Changing a nanobody against a Mesorhizobium DUF3095 protein

The target is a DUF3095 domain-containing protein from Mesorhizobium: MLLALDDAISSAVLAGRAADAEIFGVIDLTSKIEARIGAISLGRAIQFVANASVLGYDVRGAMVLYGDPGTPSLRIWDCEHLWAQYAGALLEP

The starting nanobody, numbered sequentially along its chain, is: QVQLQESGGGLVQAGGSLRLSCTTSGFTSSILLVSWFRQAPGEEREFVGAIQWFPEKTDYADSVKGRFTISRDNAKNTFYLQMNSLKTEDTAVYYCAAIVYATGSKLTAESYNYWGQGTQVTVSS

Computed backbone of the complex, before any changes:
């Protein structure tokens, strides 16, 4: 069983799921360079990081930037927990 | 809860063209990857090509590269397989399939969470 994230973090992510987020640190294994990922919704970014290894990406170094300046980024582990717990709710408008 | 429905199959002469559609419904905003597969009688199901939603990219089996193109129309929740320069060996039932979440670390037919029911393509000489 995966440990749940802090309730404050989970609440903030759900509330901001439709707002733009940025992903850094993802390597496209075909091209061997960092994937250029434009702004997408926070929910979509979490989905991508949690699931993209099956699509040929190395997501081990991923960082999802969201919220106000200074907010700690979500790492692959956070995205995996959030996706496991909330899945489709993260993608609702 | 994604549903997929193929259409556009039919009979076409070798050298001809045909466009298949895969209409998606349900929670379509959750789709990460759509792929086309095909299966001829007595054969194993064969990968044809895929389109990834984000970041957008396509990939194709060597047997169809340069002849087939996958595209999407987000407004219609529809993916297309444009098949050009068709050969008799392209005869098969064509399926679309979608990935919404990973079930392993390697992309295999078992990775696909949802499948359509198939549409027949027959290429006559």

Every structure here is a computed model of target and binder, and every binding outcome is a prediction drawn from those models, not a measurement.

Is predicted binding to the target worse or better with A102V? Worse. In CDR3 of the starting binder, Ala102 makes a backbone hydrogen bond to target Asn51 and rests against both Asn51 and target Val54. Valine keeps the hydrogen bond and the Val54 contact but loses the packing on Asn51. A branched side chain may fit less comfortably than a methyl group so close to the target helix. The starting binder remains the template, meaning the best design so far, on which each new variant is built.

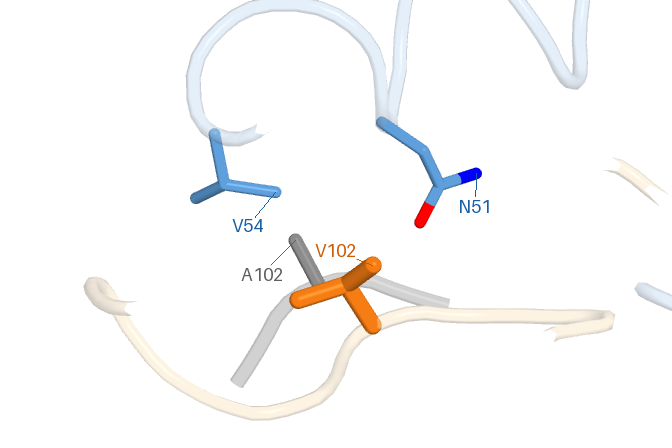
A102V beside target Asn51 and Val54, with the old side chain in gray, the new one in orange and target residues in blue. The close-ups each come from a single predicted structure, whose polar contacts are dashed; the text follows the consensus of the predictions, so the two can differ.

Does F54M leave predicted binding intact? Yes, essentially untouched. Binder Phe54, in CDR2, lies on a hydrophobic patch formed by target Ile37, Ile40 and Phe48. Methionine still reaches the two isoleucines but gives up Phe48. This suggests that a flexible nonpolar chain can stand in for the aromatic ring. With nothing gained, the template keeps phenylalanine.

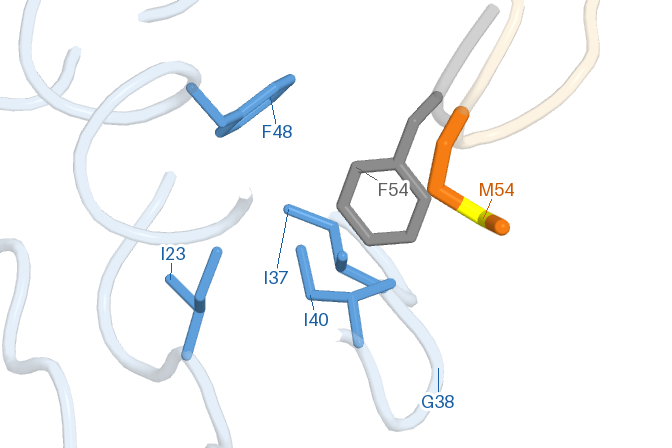
F54M with target Ile23, Ile37, Gly38, Ile40 and Phe48.

If V100Y went into the binder, would the modeled complex be more or less stable? Much less stable. Binder Val100, in CDR3, makes a backbone hydrogen bond to target Gln47. With tyrosine there, the binder cannot be placed reliably on the target, so there are no trustworthy new contacts to compare. Tyrosine could in principle make the same backbone bond, and the contacts leave the loss unexplained. Valine stays.

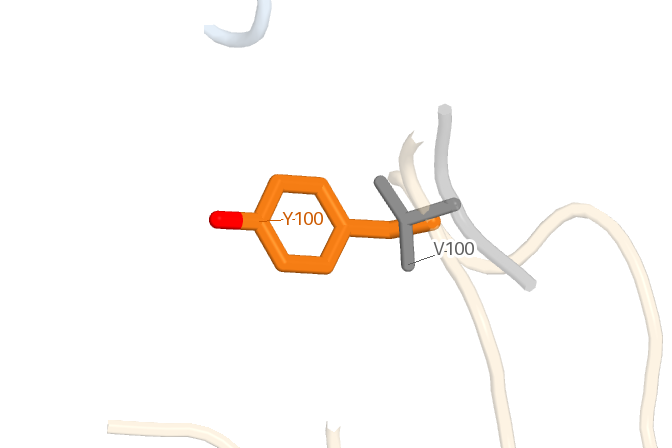
V100Y, with no target residue near enough to be drawn.

Would the S111F variant be expected to bind more weakly than the template, or more strongly? Far more weakly, most likely. Binder Ser111, in CDR3, only grazes target Val54, yet replacing it leaves the binder without a dependable pose. One possibility is that a large nonpolar ring in place of a small polar group disturbs the shape of the loop, though the contacts cannot establish this. The change is dropped.

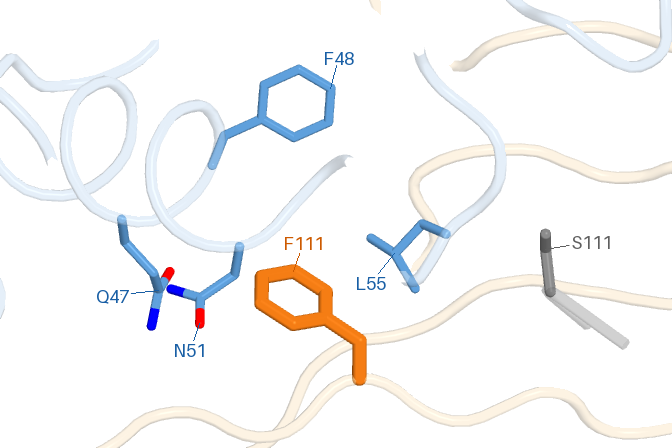
S111F with target Gln47, Phe48, Asn51 and Leu55, the old binder superimposed on the new pose.

Is the Y101I variant predicted to hold the target more tightly or more loosely than the template does? Much more loosely. Binder Tyr101, in CDR3, makes light contact with target Asn51 and Trp83, while the isoleucine variant settles into no convincing arrangement with the target. Both target residues can form hydrogen bonds, so a purely nonpolar side chain that branches next to the backbone may suit this spot poorly. The template is unchanged.

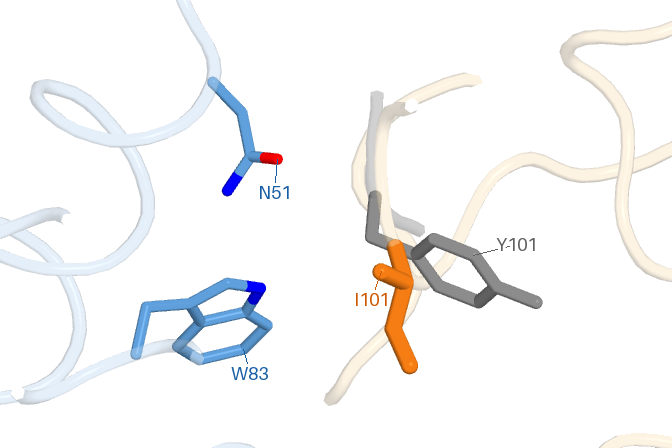
Y101I next to target Asn51 and Trp83.

I99L: keep or toss, as far as binding goes? Keep; predicted binding improves. Binder Ile99, in CDR3, has no consistent contact with the target, whereas leucine just reaches target Val54 and Leu55. Elsewhere, binder Pro55 gains packing on target Ile37, and binder Ala102 loses its packing on target Asn51. Leucine is the same size as isoleucine but branches one carbon farther out, which may let the binder settle a little differently against the nonpolar face of the helix. The I99L variant becomes the template.

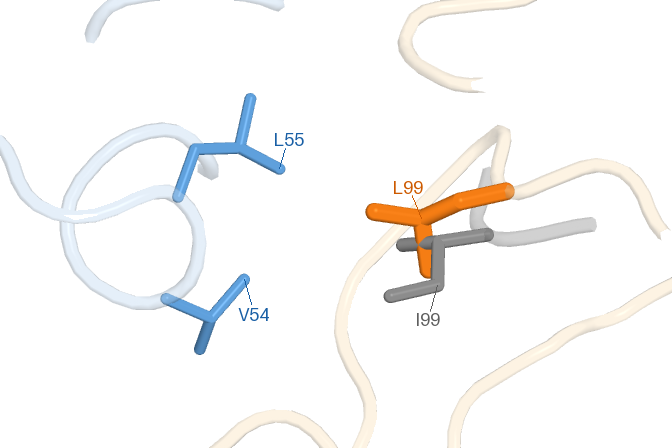
I99L alongside target Val54 and Leu55.

Is computed binding worse or better with Y101S? Better. In the current template, binder Tyr101 leans on target Trp83. Serine preserves that contact and adds a hydrogen bond to the same residue. Its hydroxyl sits close to the CDR3 backbone, where it is probably better placed to meet the tryptophan than the hydroxyl at the far end of a tyrosine. This reading also fits the poor result with isoleucine, whose side chain cannot form such a bond. Y101S joins I99L in the template.

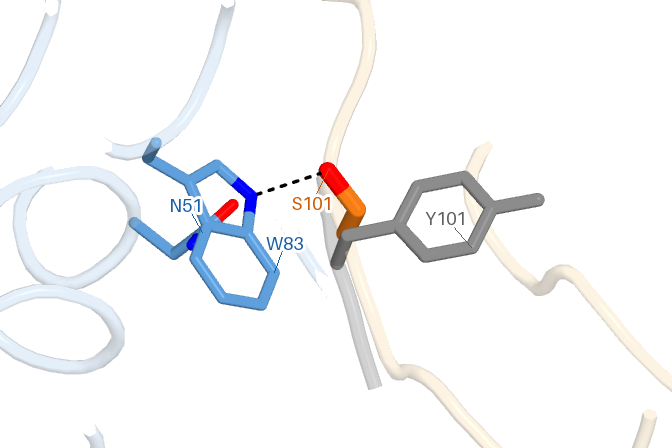
Y101S with target Asn51 and Trp83.

Does P55I leave modeled binding intact? Yes, and it improves it. Binder Pro55, in CDR2, sits against target Ile37 and Phe48; isoleucine keeps Ile37 and trades Phe48 for target Tyr57. Its neighbors adjust too: binder Leu32 now meets target Phe48, binder Gln52 gains a hydrogen bond to the backbone of target Leu55, and binder Phe54 takes over from binder Trp53 in packing against target Arg44. The benefit may come from a larger nonpolar side chain on a hydrophobic surface, from releasing proline's constraint on the loop, or from both. P55I is carried forward.

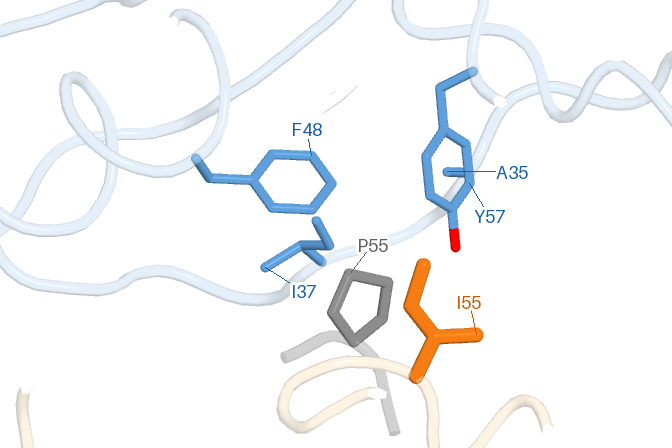
P55I among target Ala35, Ile37, Phe48 and Tyr57.

If K57Q went into the binder, would the predicted complex be more or less stable? Far less stable. Binder Lys57, in CDR2, forms a salt bridge with target Asp28. Glutamine is polar but shorter and uncharged, and it only brushes target Asp28 and Tyr57. Loss of the charge pair is the likeliest explanation, so polarity alone seems insufficient here. The template keeps its lysine.

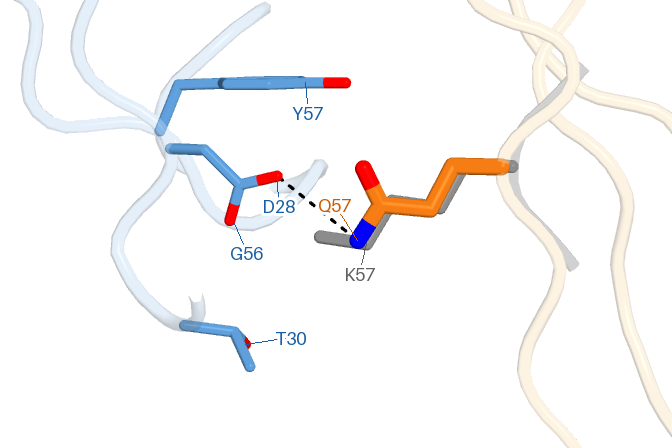
K57Q near target Asp28, Thr30, Gly56 and Tyr57.

Would a variant combining W53A, F54L and S105P bind more weakly than the template, or more strongly? More strongly, the prediction says. In CDR2, binder Trp53 by now makes only glancing contact with target Arg44, and alanine does the same. Binder Leu54 retains phenylalanine's contacts with target Ile40, Arg44 and Phe48 but loses Ile37, while binder Ile55 picks up target Phe48. In CDR3, Pro105 skims target Val54 just as serine did. Smaller side chains may let CDR2 seat more snugly, and proline may steady CDR3, but no single change can be given the credit. All three enter the template.

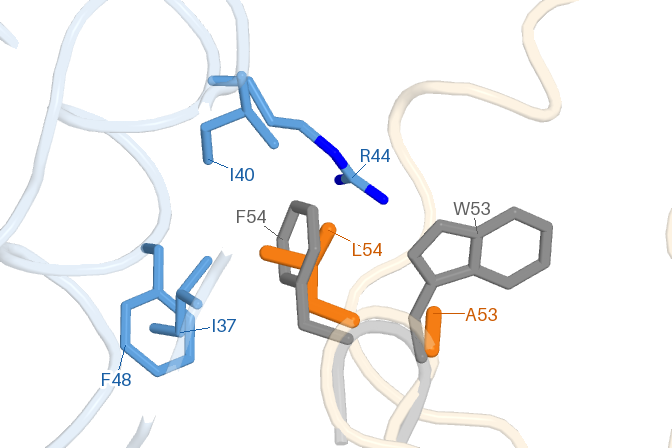
F54L and W53A with target Ile37, Ile40, Arg44 and Phe48.

Is the L32Y variant expected to bind more tightly or more loosely than the template? Far more loosely. Binder Leu32, in CDR1, nestles against Gln47, Phe48 and Asn51 on a target helix that all three binder loops contact. With tyrosine, the model finds no credible placement for the binder. A longer, rigid ring with a polar tip probably cannot be accommodated in so central a spot. Leucine stays.

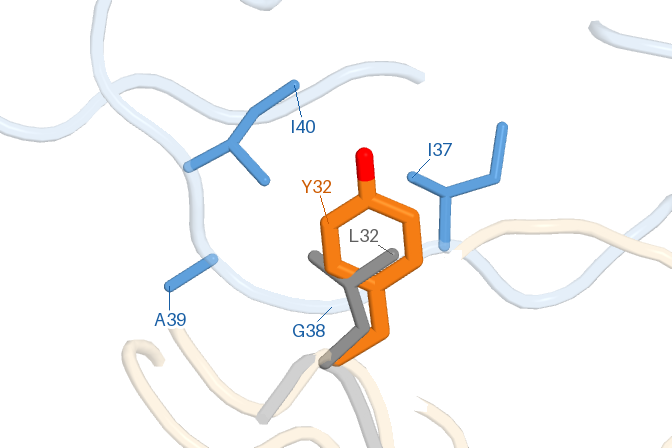
L32Y with target Ile37, Gly38, Ala39 and Ile40, the old binder overlaid on the new pose.

F27L, A102I and G104F together: keep or toss? Toss; predicted binding worsens sharply. In CDR1, binder Phe27 rests on target Leu91, and leucine there makes no lasting contact. In CDR3, Ile102 keeps the backbone hydrogen bond to target Asn51 and the contact with target Val54, and even adds packing on Asn51. Binder Phe104 loses the faint touch that glycine had on target Val54. The lost Leu91 contact is one suspect, and the earlier A102V result makes branching at binder position 102 another, but their effects cannot be separated from each other or from G104F. None of the three is kept.

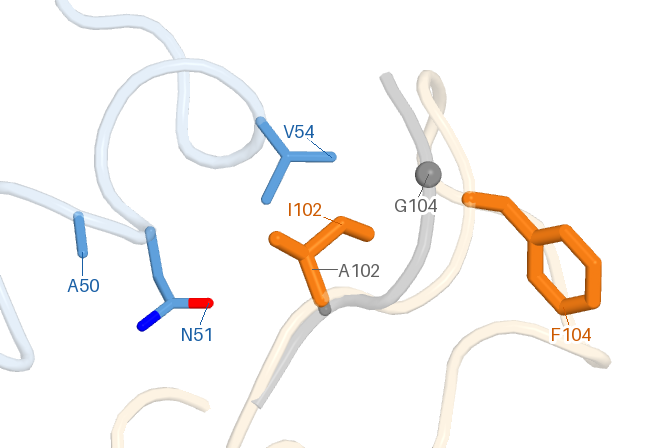
A102I and G104F beside target Ala50, Asn51 and Val54.

Is predicted binding worse or better with G104Y? Neither; it is about the same. Glycine and tyrosine at this CDR3 position both make only marginal contact with target Val54, so the ring appears to find room without finding a useful partner. That tolerance hints that bulk at binder position 104 is not the main trouble in the previous variant, although phenylalanine has not been tried alone. The template retains Gly104.

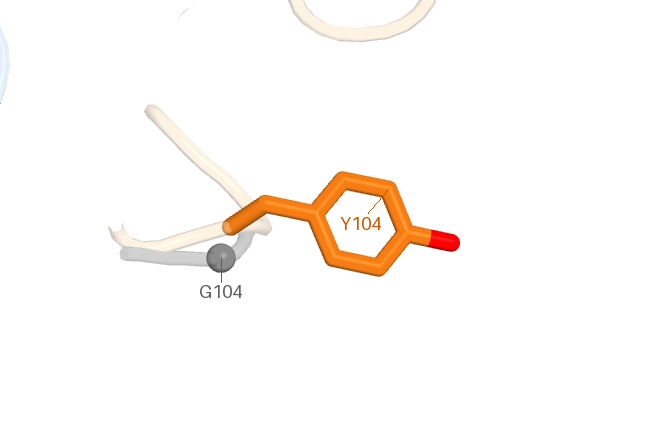
G104Y, with no target residue close enough to appear.

Does V100W leave computed binding intact? Yes, with little difference either way. Tryptophan preserves the backbone hydrogen bond from this CDR3 position to target Gln47 and spreads its rings across target Trp83, Ala87, Gly88 and Leu91. The added packing brings no clear gain, perhaps because fitting the large side chain carries an offsetting cost. Since tryptophan is tolerated, size alone is unlikely to explain the result with tyrosine, which was tried on an earlier template. Val100 remains.

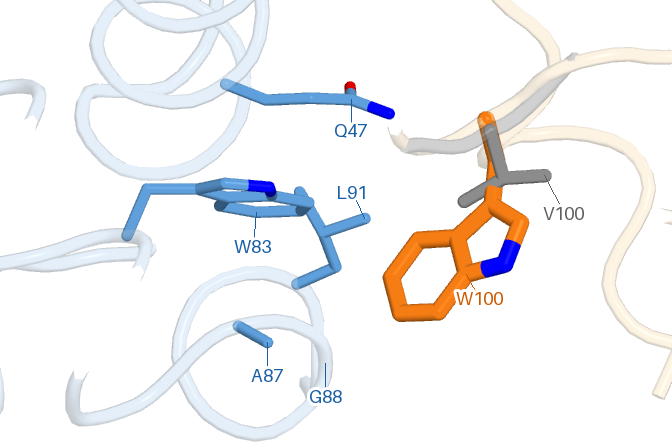
V100W with target Gln47, Trp83, Ala87, Gly88 and Leu91.

If K106I went into the binder, would the modeled complex be more or less stable? About equally stable. Binder Lys106, in CDR3, hardly reaches target Val54. Isoleucine packs against it, and binder Ala102 regains its packing on target Asn51. A nonpolar side chain is a natural partner for valine, but this contact may be too peripheral to matter much. The change is not adopted.

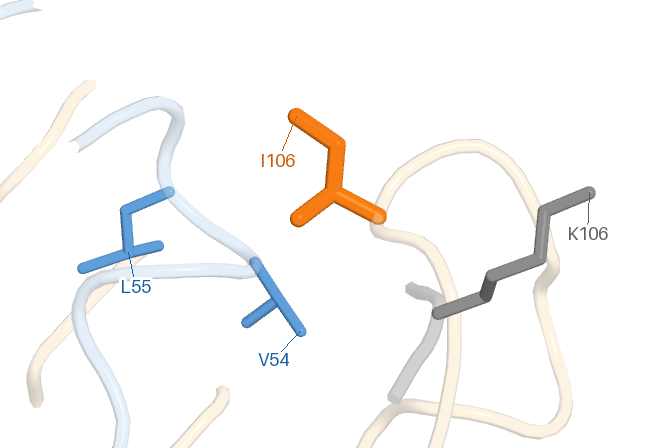
K106I with target Val54 and Leu55, the old binder superimposed on the new pose.

Would a variant with Q52H, L54F and P105S be expected to bind more weakly than the template, or more strongly? Much more weakly, most likely. Binder Gln52, in CDR2, hydrogen-bonds to both target Tyr57 and the backbone of target Leu55, and also lies against Tyr57. Histidine keeps the Tyr57 interactions but only packs against Leu55, losing the backbone bond. Binder Phe54 recovers target Ile37, binder Leu32 gains contact with target Leu55, and binder Ser105 touches target Val54 as lightly as proline does.

The missing hydrogen bond is a plausible cause, since a rigid histidine ring may not reach both partners as glutamine does. However, L54F and P105S also undo part of an earlier favorable combination, so the blame cannot be pinned on Q52H. The template stays as it is.

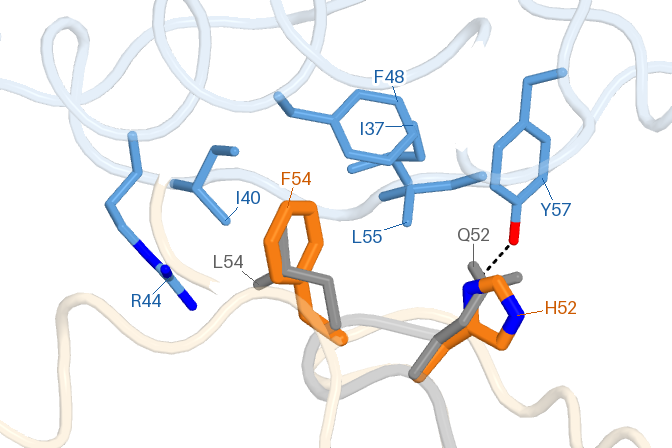
L54F and Q52H with target Ile37, Ile40, Arg44, Phe48, Leu55 and Tyr57.

Is the K106D variant predicted to bind more tightly or more loosely than the template? Neither; it is expected to bind about as well. Aspartate, like lysine, only grazes target Val54 from this CDR3 position. That reversing the charge matters so little suggests binder Lys106 has no important electrostatic partner, in contrast to binder Lys57. The template keeps Lys106.

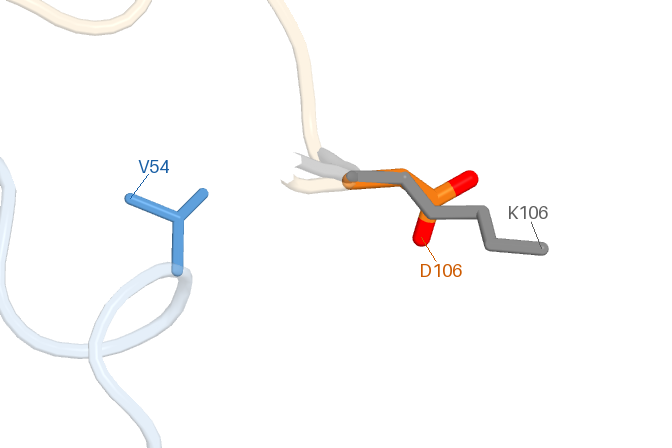
K106D beside target Val54.

The best design overall carries W53A, F54L, P55I, I99L, Y101S and S105P. It is predicted to bind far better than the starting nanobody, and its interface is modeled with confidence.

Its sequence is: QVQLQESGGGLVQAGGSLRLSCTTSGFTSSILLVSWFRQAPGEEREFVGAIQALIEKTDYADSVKGRFTISRDNAKNTFYLQMNSLKTEDTAVYYCAALVSATGPKLTAESYNYWGQGTQVTVSS

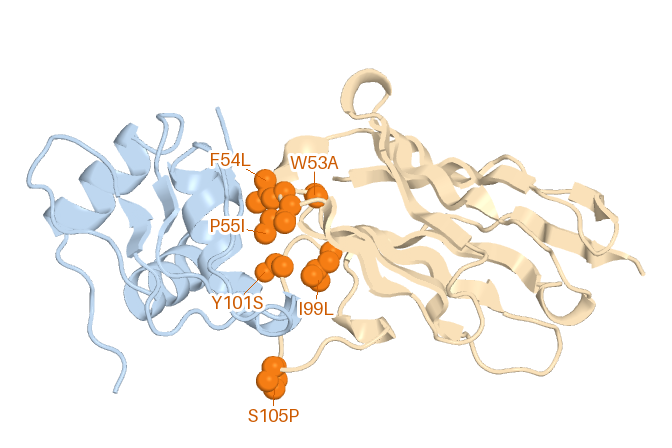
The whole final complex, with the target in pale blue, the binder in pale orange and side chains that differ from the start as orange spheres.

The predictions favor a binder that lines the target helix running from Arg44 to Leu55 with backbone hydrogen bonds. Binder Ser29, Ser30 and Ile31 bond to target Arg44, binder Ser30 and Val100 to target Gln47, and binder Ala102 to target Asn51. Around these bonds they favor mostly medium-sized nonpolar side chains: binder Leu32 against target Gln47, Phe48 and Asn51, binder Leu33 and Leu99 near target Leu55, and binder Leu54 and Ile55 over the patch containing target Ile37, Ile40 and Phe48. Binder Phe27 adds an aromatic contact with target Leu91. The favored polar side chains each have a definite partner: a positive Lys57 for target Asp28, a small hydroxyl at Ser101 for target Trp83 and, less certainly, an amide at Gln52 for target Tyr57 and the Leu55 backbone.

On the binder, the predictions argue against removing the charge at position 57, and against tyrosine at 32 or 100, isoleucine at 101, a branched side chain at 102 and phenylalanine at 111. They tolerate tryptophan at 100, tyrosine at 104 and isoleucine or aspartate at 106, but none of these improves predicted binding, even where it adds contact with the target.